# A nanobody on a DUF1330 domain protein, substitution by substitution

The target is a DUF1330 domain-containing protein from Mycolicibacterium, and the binder is a nanobody of 121 residues. Every structure and every binding effect described here is a computer prediction; none has been measured at the bench.

Target sequence: MNGERPDLEALSRLPADRPVVMVNLMKFTAQGRDGYQRYVDEATPHLKRIGARVRYAGDRRESVLGSDVWWDAIMVVEYPSPQAFIDMVTDPGYRDAHRLRNDALERHELIATTAWS

Starting nanobody: QVQLQESGGGLVQAGGSLRLSCAASGTIFVILRMGWYRQAPGKEREFVAAIRLLGSTSYADSVKGRFTISRDNAKNTVYLQMNSLKPEDTAVYYCAVEAWDSDDGTLSPYWGQGTQVTVSS

Residues are numbered sequentially along each chain, not by an antibody scheme. In its modelled pose, the starting nanobody sits across a target helix and a neighboring strand. CDR2 covers the helix: R52 packs on the target's Q37 and forms a salt bridge with its D41, L53 makes a backbone hydrogen bond to Q37, and L54 packs on Y36 and Q37 while adding a second backbone hydrogen bond to Q37. CDR1 lies on the strand, with F29 against the target's R55 and V30 against V54 and Y56. From CDR3, W100 covers the target's A52, R53 and V54, and L107 rests on K48 at the helix end. This design is the first parent.

## 1. S56T

With S56T, predicted affinity is much lower, and the starting design remains the parent. S56, in CDR2, makes only slight contact with the target's Q37. Threonine keeps the hydroxyl and adds a methyl group, yet the model no longer settles on a reliable pose. The extra bulk may be poorly accommodated, but so small a contact does not really explain so large a drop.

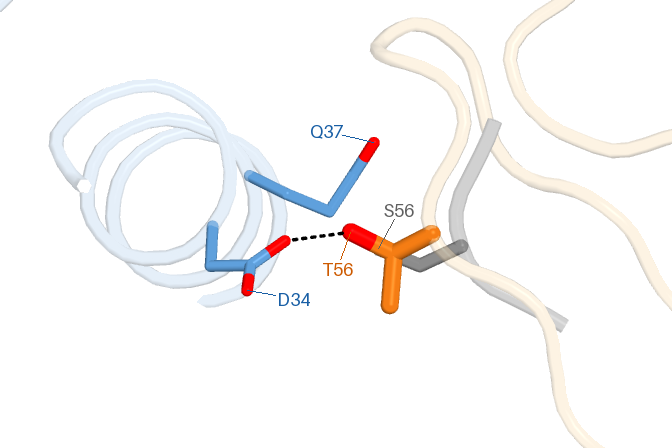
Close-up of S56T, with the old side chain gray, the new one orange, and the target's D34 and Q37 blue. In every panel, a dashed line is a polar contact in that particular model; a bond that most other predictions lack is treated as absent in the text.

## 2. L53P

The L53P mutant has much lower predicted affinity than the parent, which stays in place. In the parent, the backbone of L53, in CDR2, hydrogen-bonds to the target's Q37. With proline there, no dependable binding pose emerges. Proline restricts the backbone, so it plausibly disturbs a contact that the backbone itself makes.

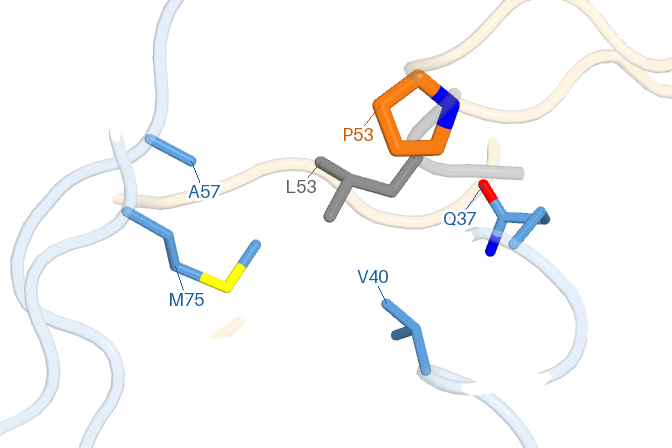
Close-up of L53P, with the target's Q37, V40, A57 and M75 drawn.

## 3. G105D

Replacing G105 with aspartate makes predicted affinity much lower, so the parent is unchanged. G105 is a CDR3 residue that only grazes the target's R53. An acid near an arginine might look attractive on charge alone, but the modelled complex loses its defined arrangement. One inference is that this spot suits a residue with no side chain, and that a possible charge attraction does not make up for the added bulk.

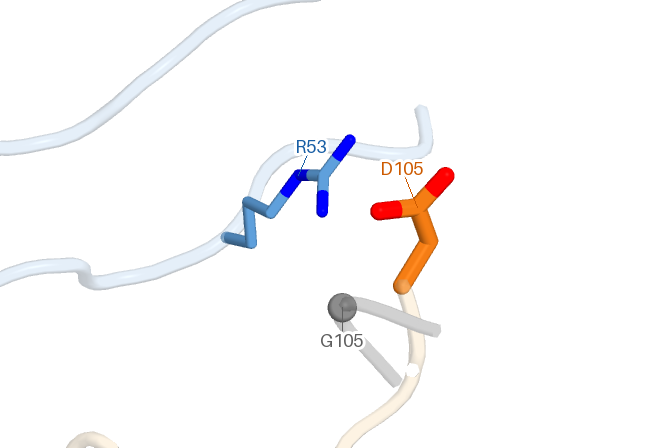
Close-up of G105D, the mutant laid onto the earlier design's pose, with the target's R53 drawn.

## 4. W100K

Predicted affinity is much lower for the W100K mutant, and the starting design is still the parent. W100, in CDR3, spreads its large aromatic ring over the target's A52, R53 and V54. Lysine gives up that surface and brings a positive charge close to the positive R53, a likely reason that the model finds no trustworthy pose.

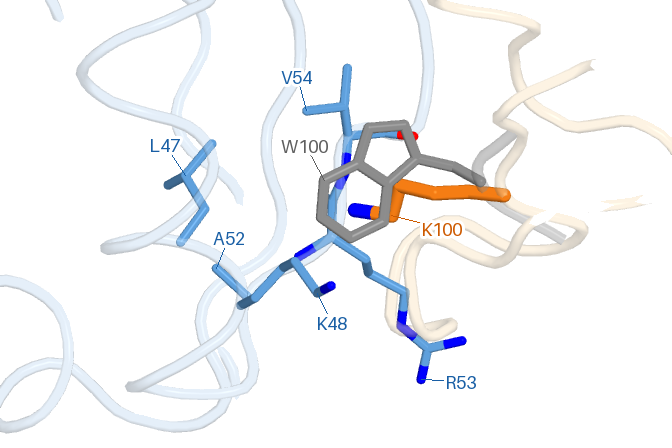
Close-up of W100K, the mutant laid onto the earlier design's pose, with the target's L47, K48, A52, R53 and V54 drawn.

## 5. F29W + L54V

This double mutant comes out with much lower predicted affinity, and the parent is retained. F29, in CDR1, packs on the target's R55; L54, in CDR2, packs on Y36 and Q37 and hydrogen-bonds to Q37 through its backbone. Tryptophan is larger than phenylalanine and valine smaller than leucine, so both fits could suffer. The pose becomes unreliable, but the pair cannot show which substitution is responsible.

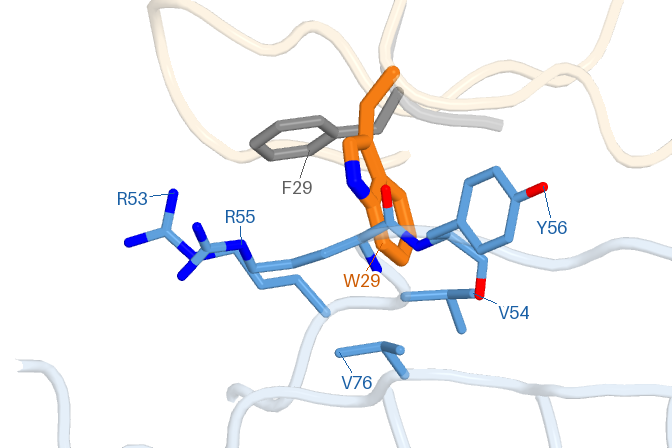
Close-up of F29W, the mutant laid onto the earlier design's pose, with the target's R53, V54, R55, Y56 and V76 drawn.

## 6. F29Y + L32Q

Here predicted affinity is higher, and the F29Y + L32Q mutant becomes the new parent. Both positions are in CDR1. Y29 still packs on the target's R55 and now reaches V54 as well. L32 had only brushed V40 and T44, whereas Q32 hydrogen-bonds to T44, a sensible exchange of a greasy side chain for a polar one beside a threonine. Elsewhere, L53 gains packing on A57 and L54 on F28, while W100 gives up A52. The two substitutions arrive together, so neither can be credited alone.

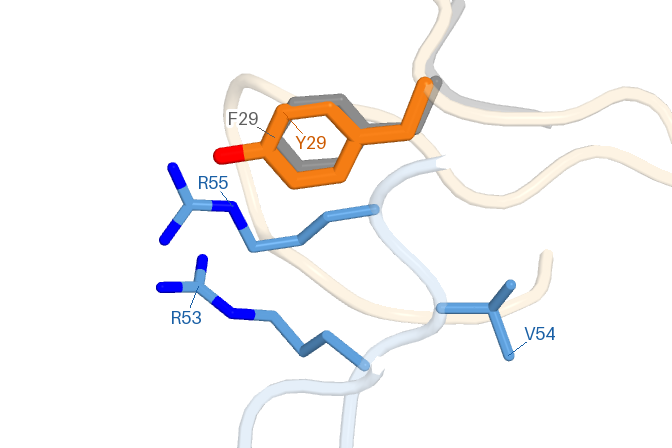
Close-up of F29Y, with the target's R53, V54 and R55 drawn.

## 7. Y29F + L107F

Against the new parent, the Y29F + L107F mutant has much lower predicted affinity and is not carried forward. Y29 packs on the target's V54 and R55, and L107, in CDR3, packs on K48. Neither contact can be placed with any assurance in the mutant. Phenylalanine at 29 was compatible with a well-defined pose in the starting design, so it is not disruptive in every setting. The larger ring at 107 may matter, but it is not tested separately.

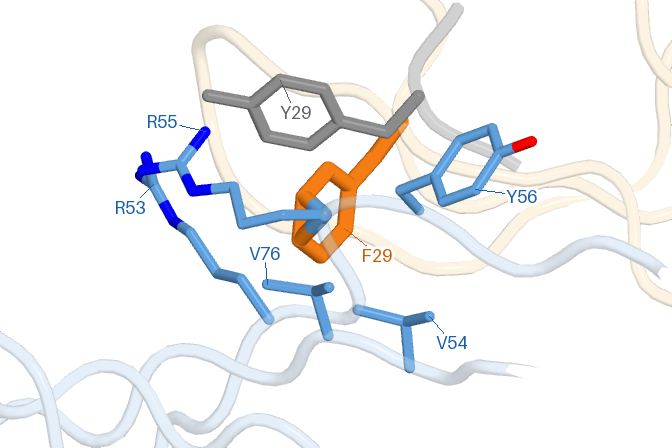
Close-up of Y29F, with the target's R53, V54, R55, Y56 and V76 drawn.

## 8. G105V

The G105V mutant shows lower predicted affinity, though the fall is not among the largest, and the parent holds. G105 lightly touches the target's A52 and R53; V105 packs on R53. Other contacts appear too: Y29 reaches R53, W100 reaches L47, and the backbone of D101 hydrogen-bonds to R53. L54, meanwhile, loses F28. The tally of contacts therefore does not explain the result, although side-chain bulk at 105 is again a plausible burden.

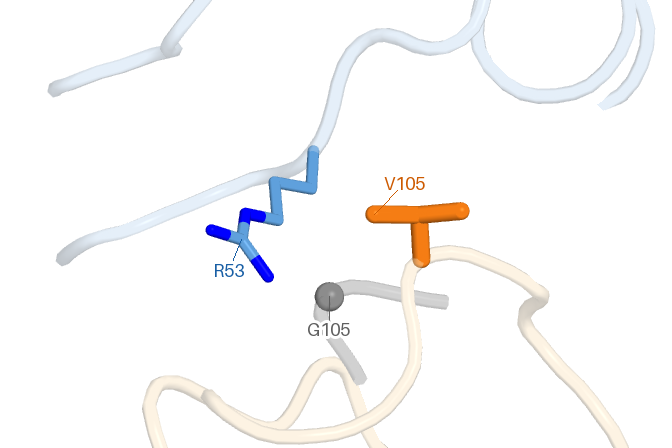
Close-up of G105V, with the target's R53 drawn.

## 9. R52E

For R52E, predicted affinity is much lower, leaving the parent as it was. R52, in CDR2, packs on the target's Q37 and pairs with the acidic D41. Glutamate reverses the charge, so attraction to D41 should turn into repulsion. In the model the nanobody shifts, E52 holds no lasting contact with the target, and L53 and L54 lose their packing on A57 and F28.

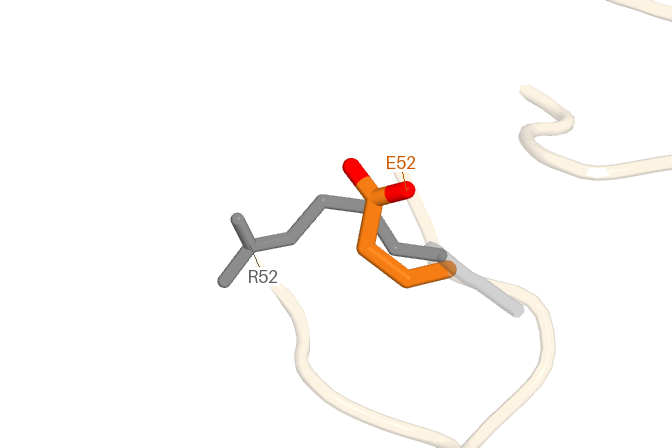
Close-up of R52E, the old binder laid onto the new pose, with no target residue close enough to be drawn.

## 10. R33A

Predicted affinity is higher with R33A, and this mutant takes over as the parent. The residue changed is the nanobody's own R33, in CDR1, not the target's R33 on the helix. It has no stable contact with the target as arginine and none as alanine. The gain therefore cannot be read from the interface contacts. What can be said is that a large, charged side chain is dispensable here.

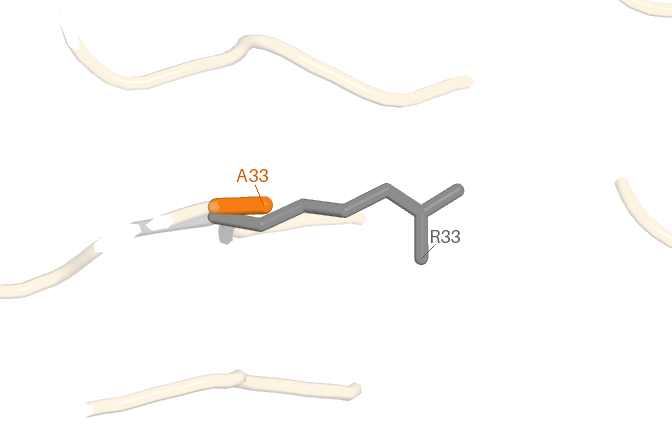
Close-up of R33A, with no target residue close enough to be drawn.

## 11. V30F + Q32Y

Together, V30F and Q32Y give much lower predicted affinity, and the parent keeps its place. Both residues are in CDR1: V30 packs on the target's V54 and Y56, and Q32 hydrogen-bonds to T44. Two larger aromatic side chains replace them, and the model cannot position either one convincingly. Crowding is a reasonable suspicion, but the test does not say at which position.

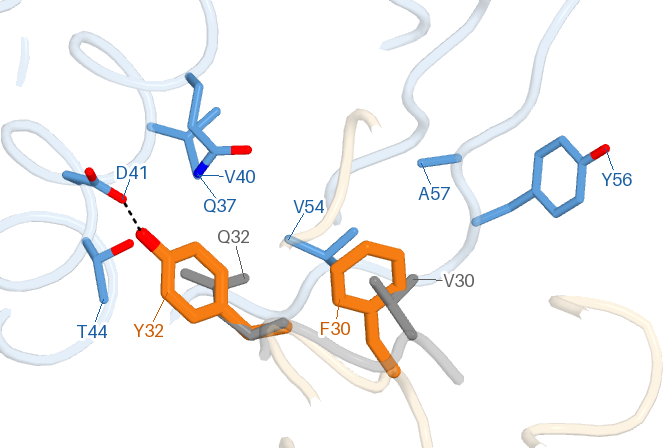
Close-up of V30F and Q32Y, with the target's Q37, V40, D41, T44, V54, Y56 and A57 drawn.

## 12. L54Y + S56M

The L54Y + S56M mutant is predicted to have much lower affinity, so the parent is kept. In CDR2, L54 is well buried, packing on the target's F28, R33, Y36 and Q37 while its backbone hydrogen-bonds to Q37. S56 only skims D34 and Q37. Both replacements are bulkier, and the predicted pose loses its certainty. A compact residue at 54 seems the better match for this crowded patch, but the effect of S56M is not separated out.

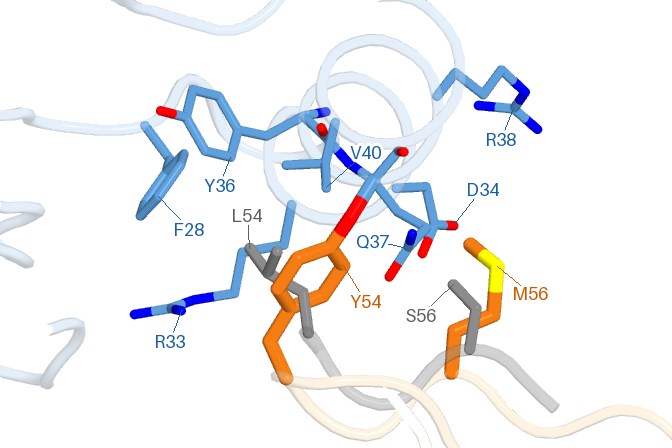
Close-up of L54Y and S56M, with the target's F28, R33, D34, Y36, Q37, R38 and V40 drawn.

## 13. Y29V + L53F

With Y29V and L53F combined, predicted affinity is much lower, and the parent is again retained. V29, in CDR1, still packs on the target's R55 but loses V54 and the hydrogen bond to R55 that Y29 makes in this parent. F53, in CDR2, packs on V40, while the backbone hydrogen bond to Q37 and the packing on A57 disappear. Losing these polar links may contribute, though the shares of the two substitutions remain unknown.

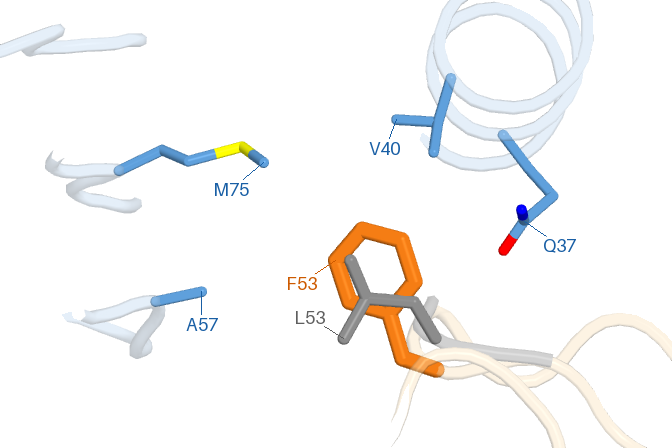
Close-up of L53F, with the target's Q37, V40, A57 and M75 drawn.

## 14. L53P

L53P, now tried in the current parent, again has much lower predicted affinity, and that parent remains. L53 still hydrogen-bonds to the target's Q37 through its backbone and also packs on A57. Proline once more leaves the model without a firm pose. The same outcome in two backgrounds strengthens the inference that proline's restricted backbone is unsuitable here.

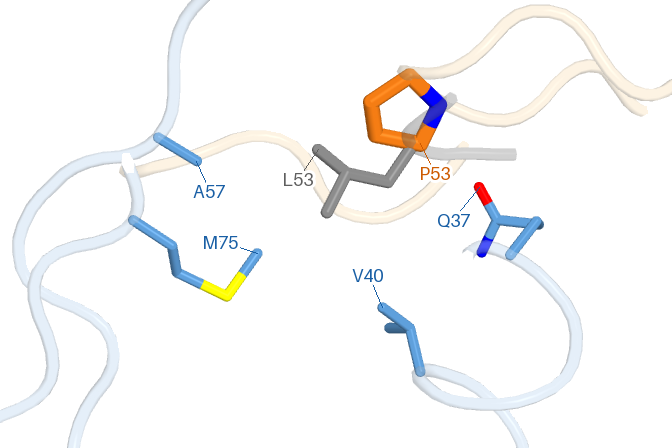
Close-up of L53P in the later parent, with the target's Q37, V40, A57 and M75 drawn.

## 15. S56T

In this parent, S56T leaves predicted affinity essentially unchanged, and the mutant is not carried forward. S56 lightly touches the target's D34 and Q37, whereas T56 packs on Q37. The same substitution was heavily penalized in the starting design, so its effect depends on the surrounding sequence. The contacts do not show why, but the extra methyl group is evidently tolerable here.

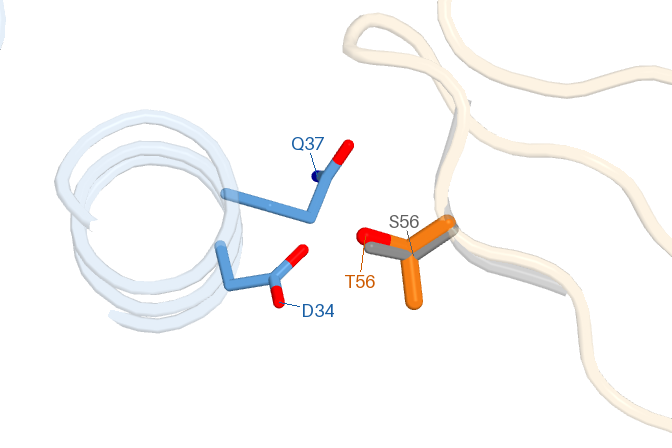
Close-up of S56T in the later parent, with the target's D34 and Q37 drawn.

## 16. Y29A

The Y29A mutant has higher predicted affinity and becomes the parent. Y29, in CDR1, packs on the target's V54 and R55 and hydrogen-bonds to R55; A29 keeps only the packing on R55. Fewer contacts accompany a better prediction, so the contacts do not explain the gain. They do suggest that neither the aromatic ring nor the hydrogen bond is essential at this position.

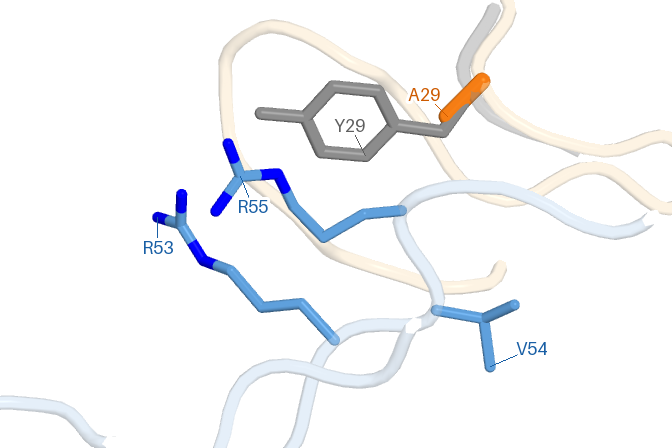
Close-up of Y29A, with the target's R53, V54 and R55 drawn.

## 17. G105S

G105S gives lower predicted affinity, and the parent is left unchanged. At this CDR3 position, both glycine and serine make only light contact with the target's A52 and R53, so the contacts offer no explanation. Serine is small, yet even it is disfavored, which fits the idea that position 105 does best with no side chain at all.

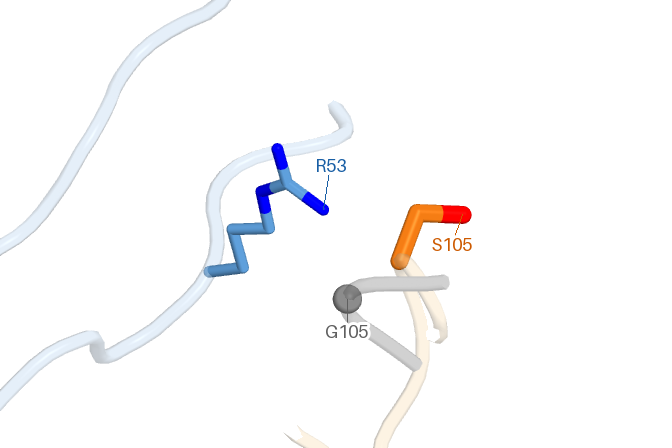
Close-up of G105S, with the target's R53 drawn.

## The best design

The best design overall is the Y29A mutant, which differs from the starting nanobody by F29A, L32Q and R33A. Its predicted affinity is much higher than that of the start, and its modelled interface is well defined.

Final nanobody: QVQLQESGGGLVQAGGSLRLSCAASGTIAVIQAMGWYRQAPGKEREFVAAIRLLGSTSYADSVKGRFTISRDNAKNTVYLQMNSLKPEDTAVYYCAVEAWDSDDGTLSPYWGQGTQVTVSS

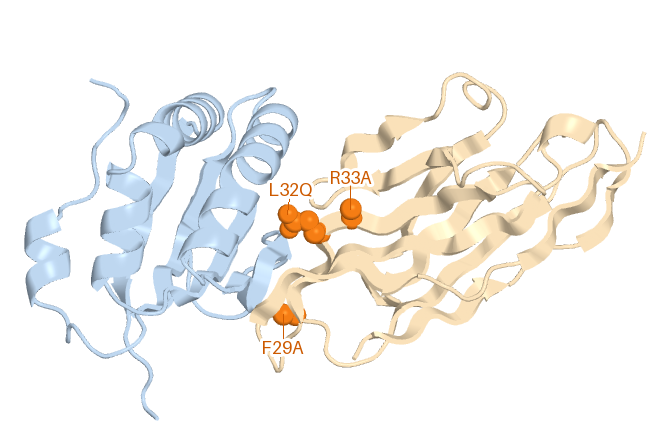
The whole final complex, with the target pale blue, the binder pale orange, and the side chains that differ from the start shown as orange spheres.

## What this target wants from a binder

The predictions favor a CDR2 that grips the target's helix. Position 52 needs a positive side chain to pair with D41; reversing its charge is strongly disfavored. Position 53 favors leucine on a backbone free to hydrogen-bond to Q37, and proline should be avoided. Leucine also serves at 54, against F28, Y36 and Q37, though its alternatives were tested only in pairs. Position 56 can be serine or, in the later background, threonine.

On the strand side, W100 supplies broad aromatic packing over R53 and V54, and lysine is a poor substitute. V30 packs on V54, Y56 and A57. Position 105 is best left as glycine, since aspartate, valine and serine all lower predicted affinity.

In CDR1, alanine is favored at 33 and, in the later background, at 29. Glutamine at 32 offers a hydrogen bond to T44, but its benefit arrived alongside F29Y and remains unseparated. Larger aromatics at 30, 32 and 107 warrant caution for the same reason: they appeared only in unsuccessful pairs. Above all, the predictions favor keeping the charge pair and the compact CDR2 packing over simply adding bulk or contacts.